Q: The target is the transcriptional regulator MraZ from Bacteroidales: MVRFYGTASGKVDDKGRIVLPAAFRDAMVRGGAENMTLIVKMNVQQCCIDLFPAEEWERRSEKVLDNIDPELNAGDAMFWTKYNDGVSTLVPDGKLGRLSIPSELLASAGITKEVVFGGVGYKLQIWNPETRKASLLSEEEFKQTALRLSERK

The starting nanobody, numbered sequentially along its chain, is: QVQLQQSGGGLVQAGGSLRLSCAASGRTFRYRTMGWFRQAPGKEREFVGGISSGGGSTTYADSVRGRFTISRDDAKATVYLQMNSLKPEDTAVYYCATRLGFITDWAAHNFFIWGQGTQVTVSS

A: All structures and effects on binding here are computed predictions, not measurements.

Q: Round one changes the binder's CDR1: T to A at position 28 and R to F at 32. T28 rests against target L65, and R32 forms salt bridges with target E58 and E62. Is this variant a stronger binder?

A: No, it is predicted to be far weaker, with no reliable bound structure. Phenylalanine cannot pair with the glutamates and alanine offers less packing surface, so either could be responsible.

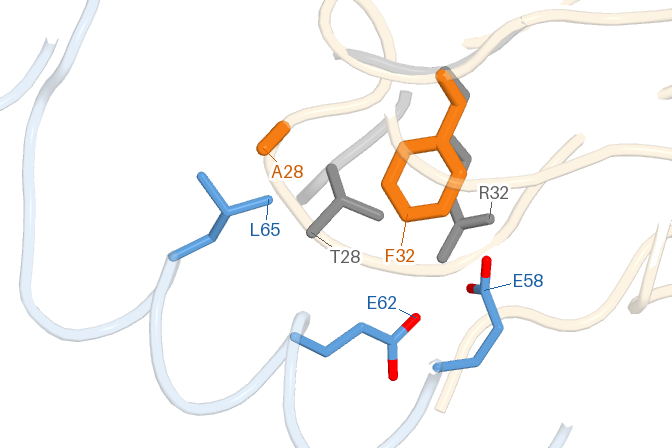
Substitutions at 28 and 32 on the earlier pose, with old side chains gray, new ones orange and target E58, E62 and L65 blue. The close-ups each come from a single predicted structure, whose polar contacts are dashed; some don't hold up in repeat predictions, and the text doesn't count them.

Q: Round two tries R to Y at position 27 and F to V at 112, in CDR3. R27 pairs with target D66, while F112 packs against target I39, A54 and E58. Where does this land relative to the start?

A: Far below it, and the prediction cannot place the binder with confidence. Tyrosine removes a charge, and valine may be too small for the patch F112 covers.

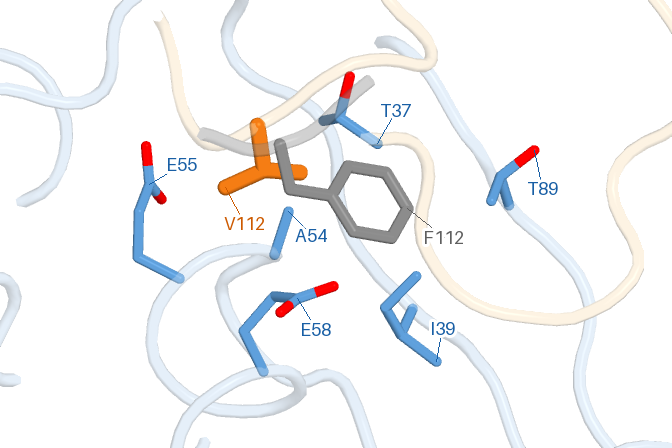
F to V at 112 on the earlier pose, near target I39, A54 and E58.

Q: Round three makes R to A at position 32 and F to R at 112, both residues that contact target E58. Does the binder hold on any differently?

A: Yes, it is predicted to lose much of its hold, leaving its placement uncertain. Alanine cannot form salt bridges, and arginine probably suits the partly nonpolar patch poorly.

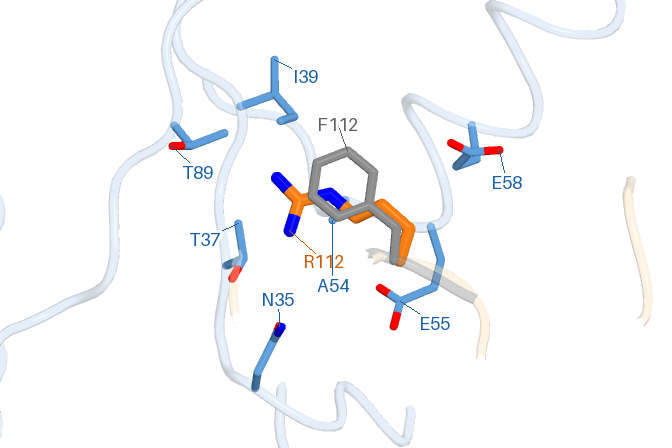
F to R at 112 on the earlier pose, near target I39, A54, E55 and E58.

Q: Round four brings L to F at position 100 and F to W at 112. L100 lies against target E58, S61, E62, L65 and W80, and F112 against I39, A54 and E58. How would binding shift?

A: It is predicted to strengthen, and both substitutions carry forward. F100 keeps most of leucine's packing, though not the E62 contact or a backbone hydrogen bond to E58. W112 also reaches target W57, V87 and T89 and hydrogen-bonds to E58. Elsewhere, binder R99 gains a hydrogen bond and R32 loses its bridge to target E62. The larger rings plausibly fill the surface better, but neither can be credited alone.

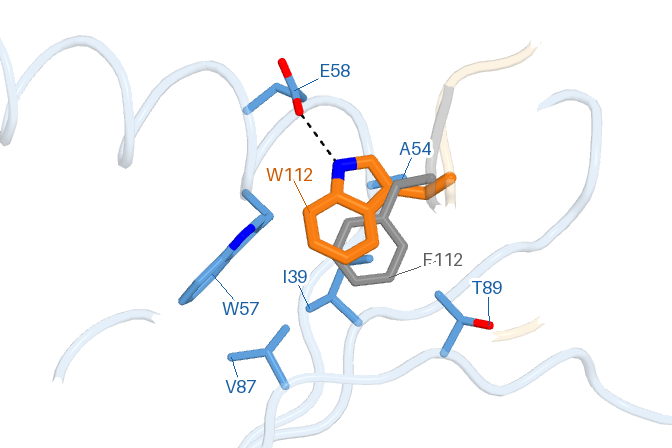
F to W at 112, with the old binder on the new pose, among target I39, A54, W57, E58, V87 and T89.

Q: Round five has R to Q at position 99 and F to Y at 111. R99 hydrogen-bonds to the backbone of target V87, and F111 grazes target T89. With only these differences, would binding remain the same?

A: No, it is expected to decrease. Q99 only brushes target E58, and Y111 makes no lasting contact. The lost backbone bond is a likely cause.

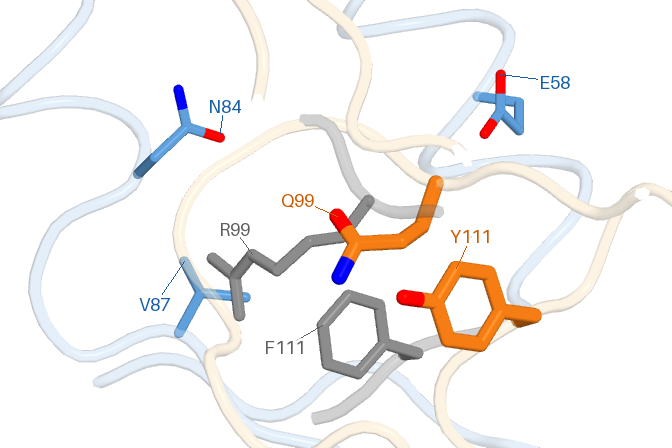
R to Q at 99 and F to Y at 111, with target E58, N84 and V87.

Q: Round six tries R to F at position 99, the partner of target V87, and W to D at 112, which covers the patch around target I39 and W57. Is this a stronger binder?

A: No, it is computed to be much weaker, with no dependable pose. Phenylalanine's side chain cannot donate a hydrogen bond, and aspartate would put negative charge beside target E58.

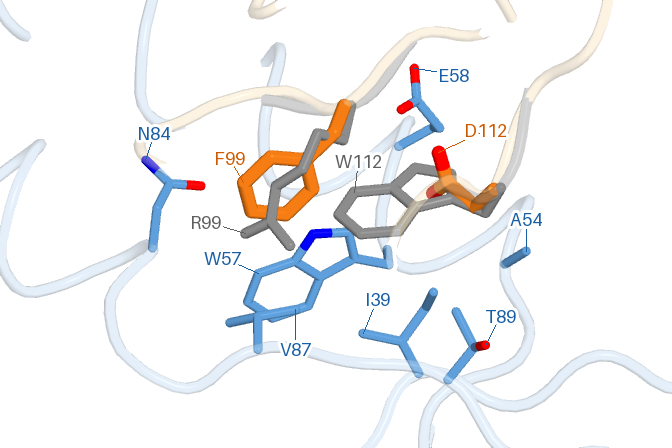
R to F at 99 and W to D at 112 on the earlier pose, with target I39, W57, E58 and V87.

Q: Round seven makes T to Y at position 28 and H to N at 109. T28 touches target L65, and H109 has a backbone hydrogen bond to target T89. Where does this land against the best design so far?

A: Above it in the predictions, so both stay. Y28 packs against target E62 and L65 and hydrogen-bonds to D66's side chain and backbone. N109 adds a backbone-to-backbone bond with T89. Tyrosine's reach, the backbone pairing or both may help.

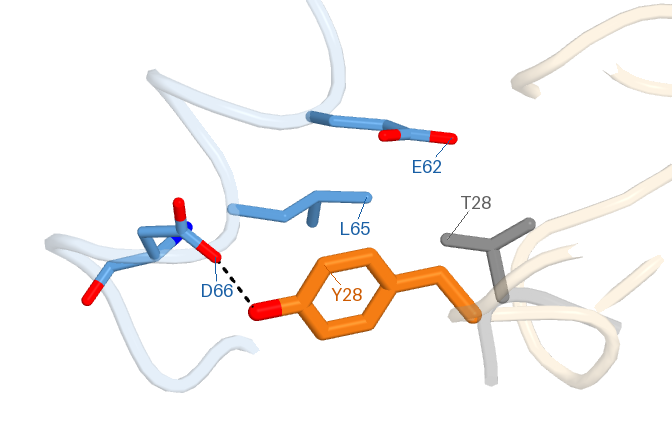
T to Y at 28, with target E62, L65 and D66.

Q: Round eight brings Y to R at position 28 and F to K at 111. Y28 contacts target E62, L65 and D66, while F111 skims T89. Does the hold change?

A: Yes, the predicted hold falls sharply, and no clear pose emerges. Positive charge alone apparently cannot replace these rings, even near an acidic surface.

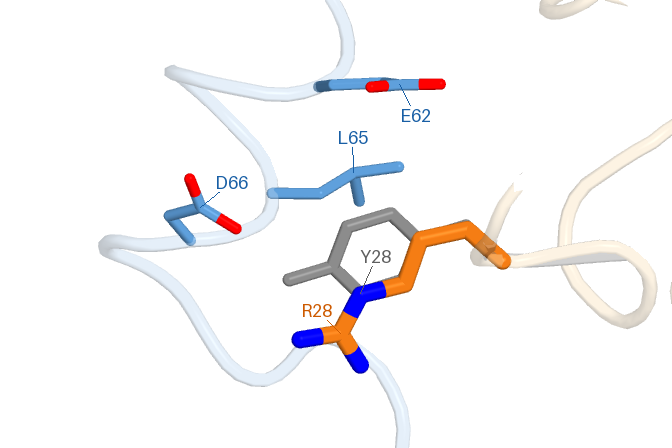
Y to R at 28 on the earlier pose, with target E62, L65 and D66.

Q: Round nine has R to F at position 30 and R to S at 32. These arginines form salt bridges with target E71 and E58, respectively. How would binding shift?

A: It is predicted to weaken greatly. There is no trustworthy structure, but losing both charge pairs is a reasonable explanation.

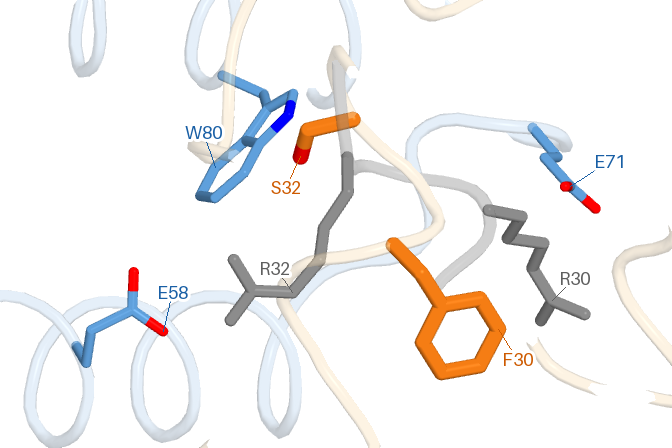
R to F at 30 and R to S at 32 on the earlier pose, with target E58, E71 and W80.

Q: Round ten tries F to H at position 100 and G to W at 101. F100 sits against target residues including L65 and W80, and G101 lightly touches W80 and N84. Would binding remain the same?

A: No, computed binding drops steeply, without a settled pose. Histidine may be too polar here, and tryptophan may not fit where glycine does.

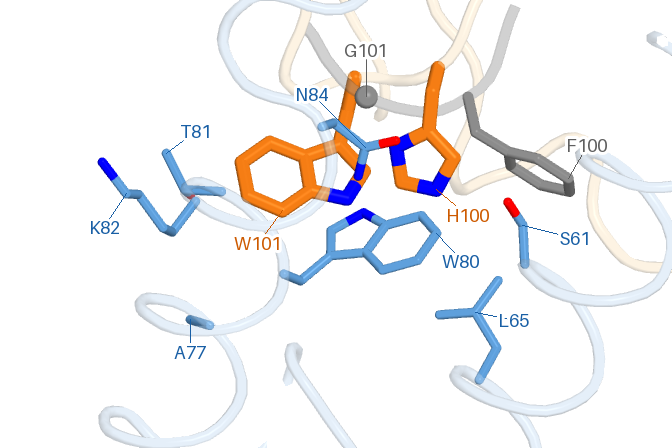
F to H at 100 and G to W at 101 on the earlier pose, with target L65, W80 and N84.

Q: Round eleven makes Y to L at position 31 and F to V at 100. Y31 contacts target L65, P70, E71 and W80, sharing L65 and W80 with F100. Is this variant stronger?

A: No, it is predicted to be weaker. L31 misses W80, while V100 misses E62 and L65 despite gaining a backbone bond to E58. Hydrogen bonds to target V87 and T89 also go. The smaller side chains probably underfill the site.

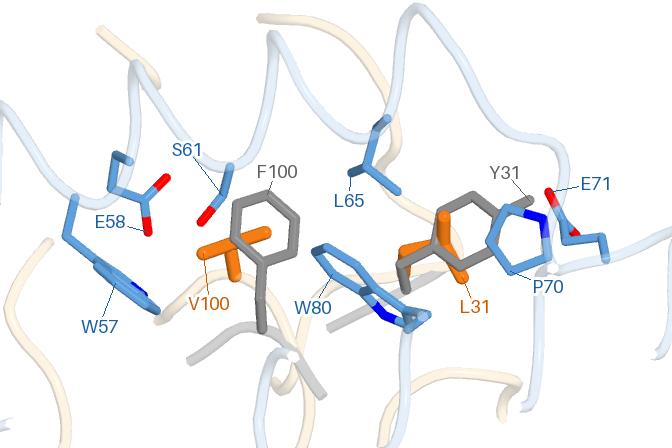
Y to L at 31 and F to V at 100, with target E58, L65, P70, E71 and W80.

Q: Round twelve brings R to H at position 30 and N to R at 110. R30 pairs with target E71, and N110 only just reaches target V87 and S88. Where does this land?

A: Above the best design so far, by prediction, and both are kept. H30 packs against E71 and hydrogen-bonds to it. R110 bonds to the V87 backbone and lies against S88. Its longer reach may help, though the two effects are not separated.

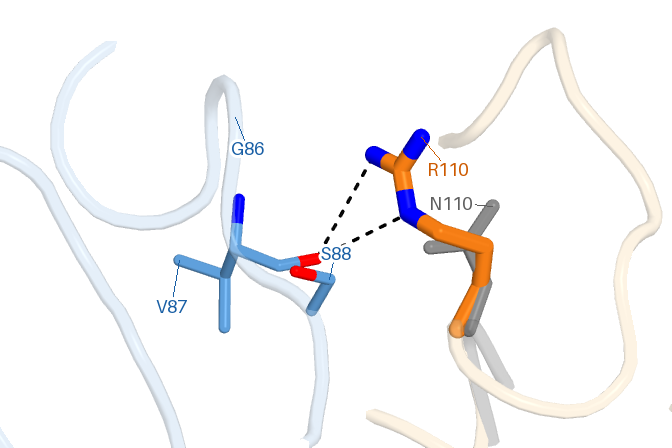
N to R at 110, with target G86, V87 and S88.

Q: Round thirteen has H to R at position 30 and R to Y at 99. H30 contacts target E71, and R99 now bonds to the target backbone at N84 and V87. Does the binder hold on differently?

A: Yes, its modelled hold is far weaker. R30 regains its salt bridge, but Y99 merely grazes target E58, and binder N109 loses its backbone pairing with T89. Since earlier designs tolerate R30, losing R99 is the likelier cause.

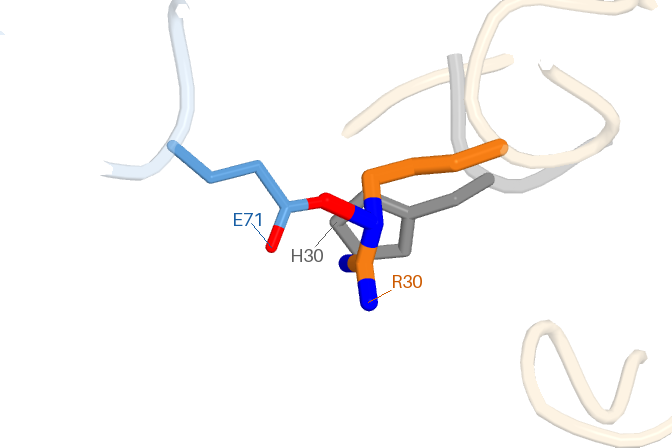
H to R at 30, with target E71.

Q: Round fourteen tries F to H at position 100 and W to T at 112. F100 covers the patch around target L65 and W80, and W112 the one around I39 and W57. How would binding shift?

A: It is expected to weaken severely, with no convincing bound arrangement. More polar, smaller side chains probably give up packing at both patches.

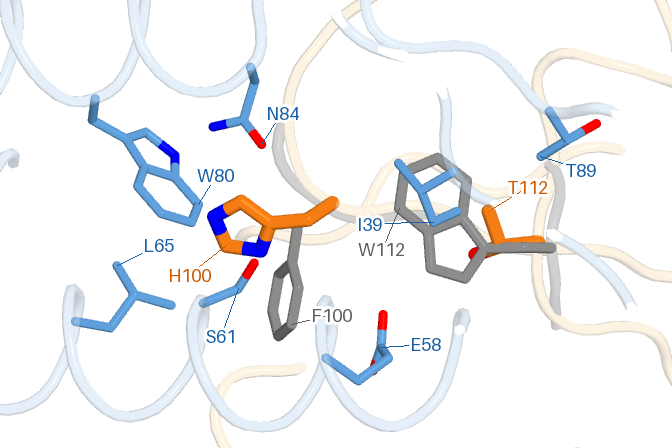
F to H at 100 and W to T at 112 on the earlier pose, with target I39, E58, L65 and W80.

Q: Round fifteen makes R to L at position 110 and I to P at 113. R110 engages target V87 and S88, and I113 leans on target E58. Would binding remain the same?

A: No, it is predicted to decrease. L110 keeps the S88 contact without the V87 bond, and P113 has no stable contact. Binder F100 and W112 also lose some packing, perhaps because proline reshapes the loop.

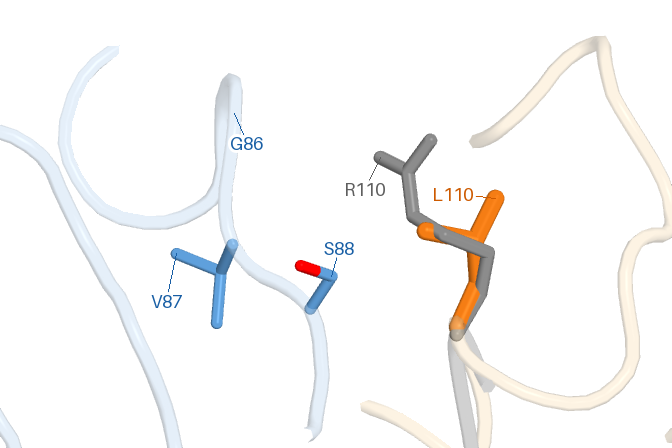
R to L at 110, with target G86, V87 and S88.

Q: Which design is best overall?

A: The one combining rounds four, seven and twelve, predicted to bind far better than the start: QVQLQQSGGGLVQAGGSLRLSCAASGRYFHYRTMGWFRQAPGKEREFVGGISSGGGSTTYADSVRGRFTISRDDAKATVYLQMNSLKPEDTAVYYCATRFGFITDWAANRFWIWGQGTQVTVSS

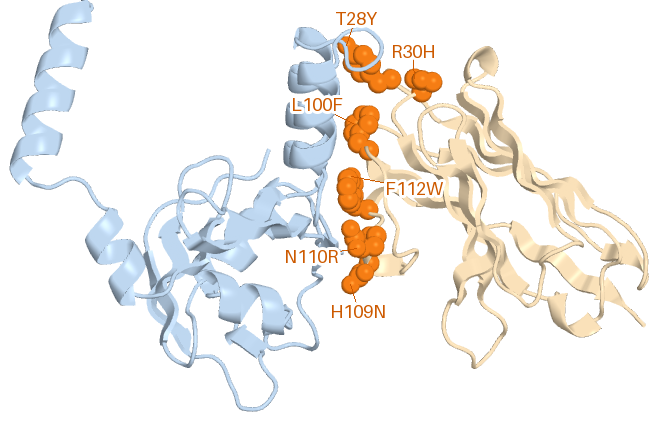
The final complex, with the target pale blue, the binder pale orange and side chains that differ from the start as orange spheres.

Q: What does this target want from a binder?

A: The predictions favor large aromatics on the target's helices: binder F100 against L65 and W80, and W112 against I39, A54 and W57, supported by Y28 and Y31. They favor polar partners for the target's acids, with binder R27 at D66, R32 at E58 and H30 at E71. Along the target's stretch from N84 to T89, they favor hydrogen bonds from binder R99, N109 and R110.

Because substitutions come in pairs, individual roles remain inferences. Still, the predictions argue against shrinking or charging the aromatic positions, removing the arginines at 32 and 99 and, more tentatively, placing bulk at 101 or proline at 113.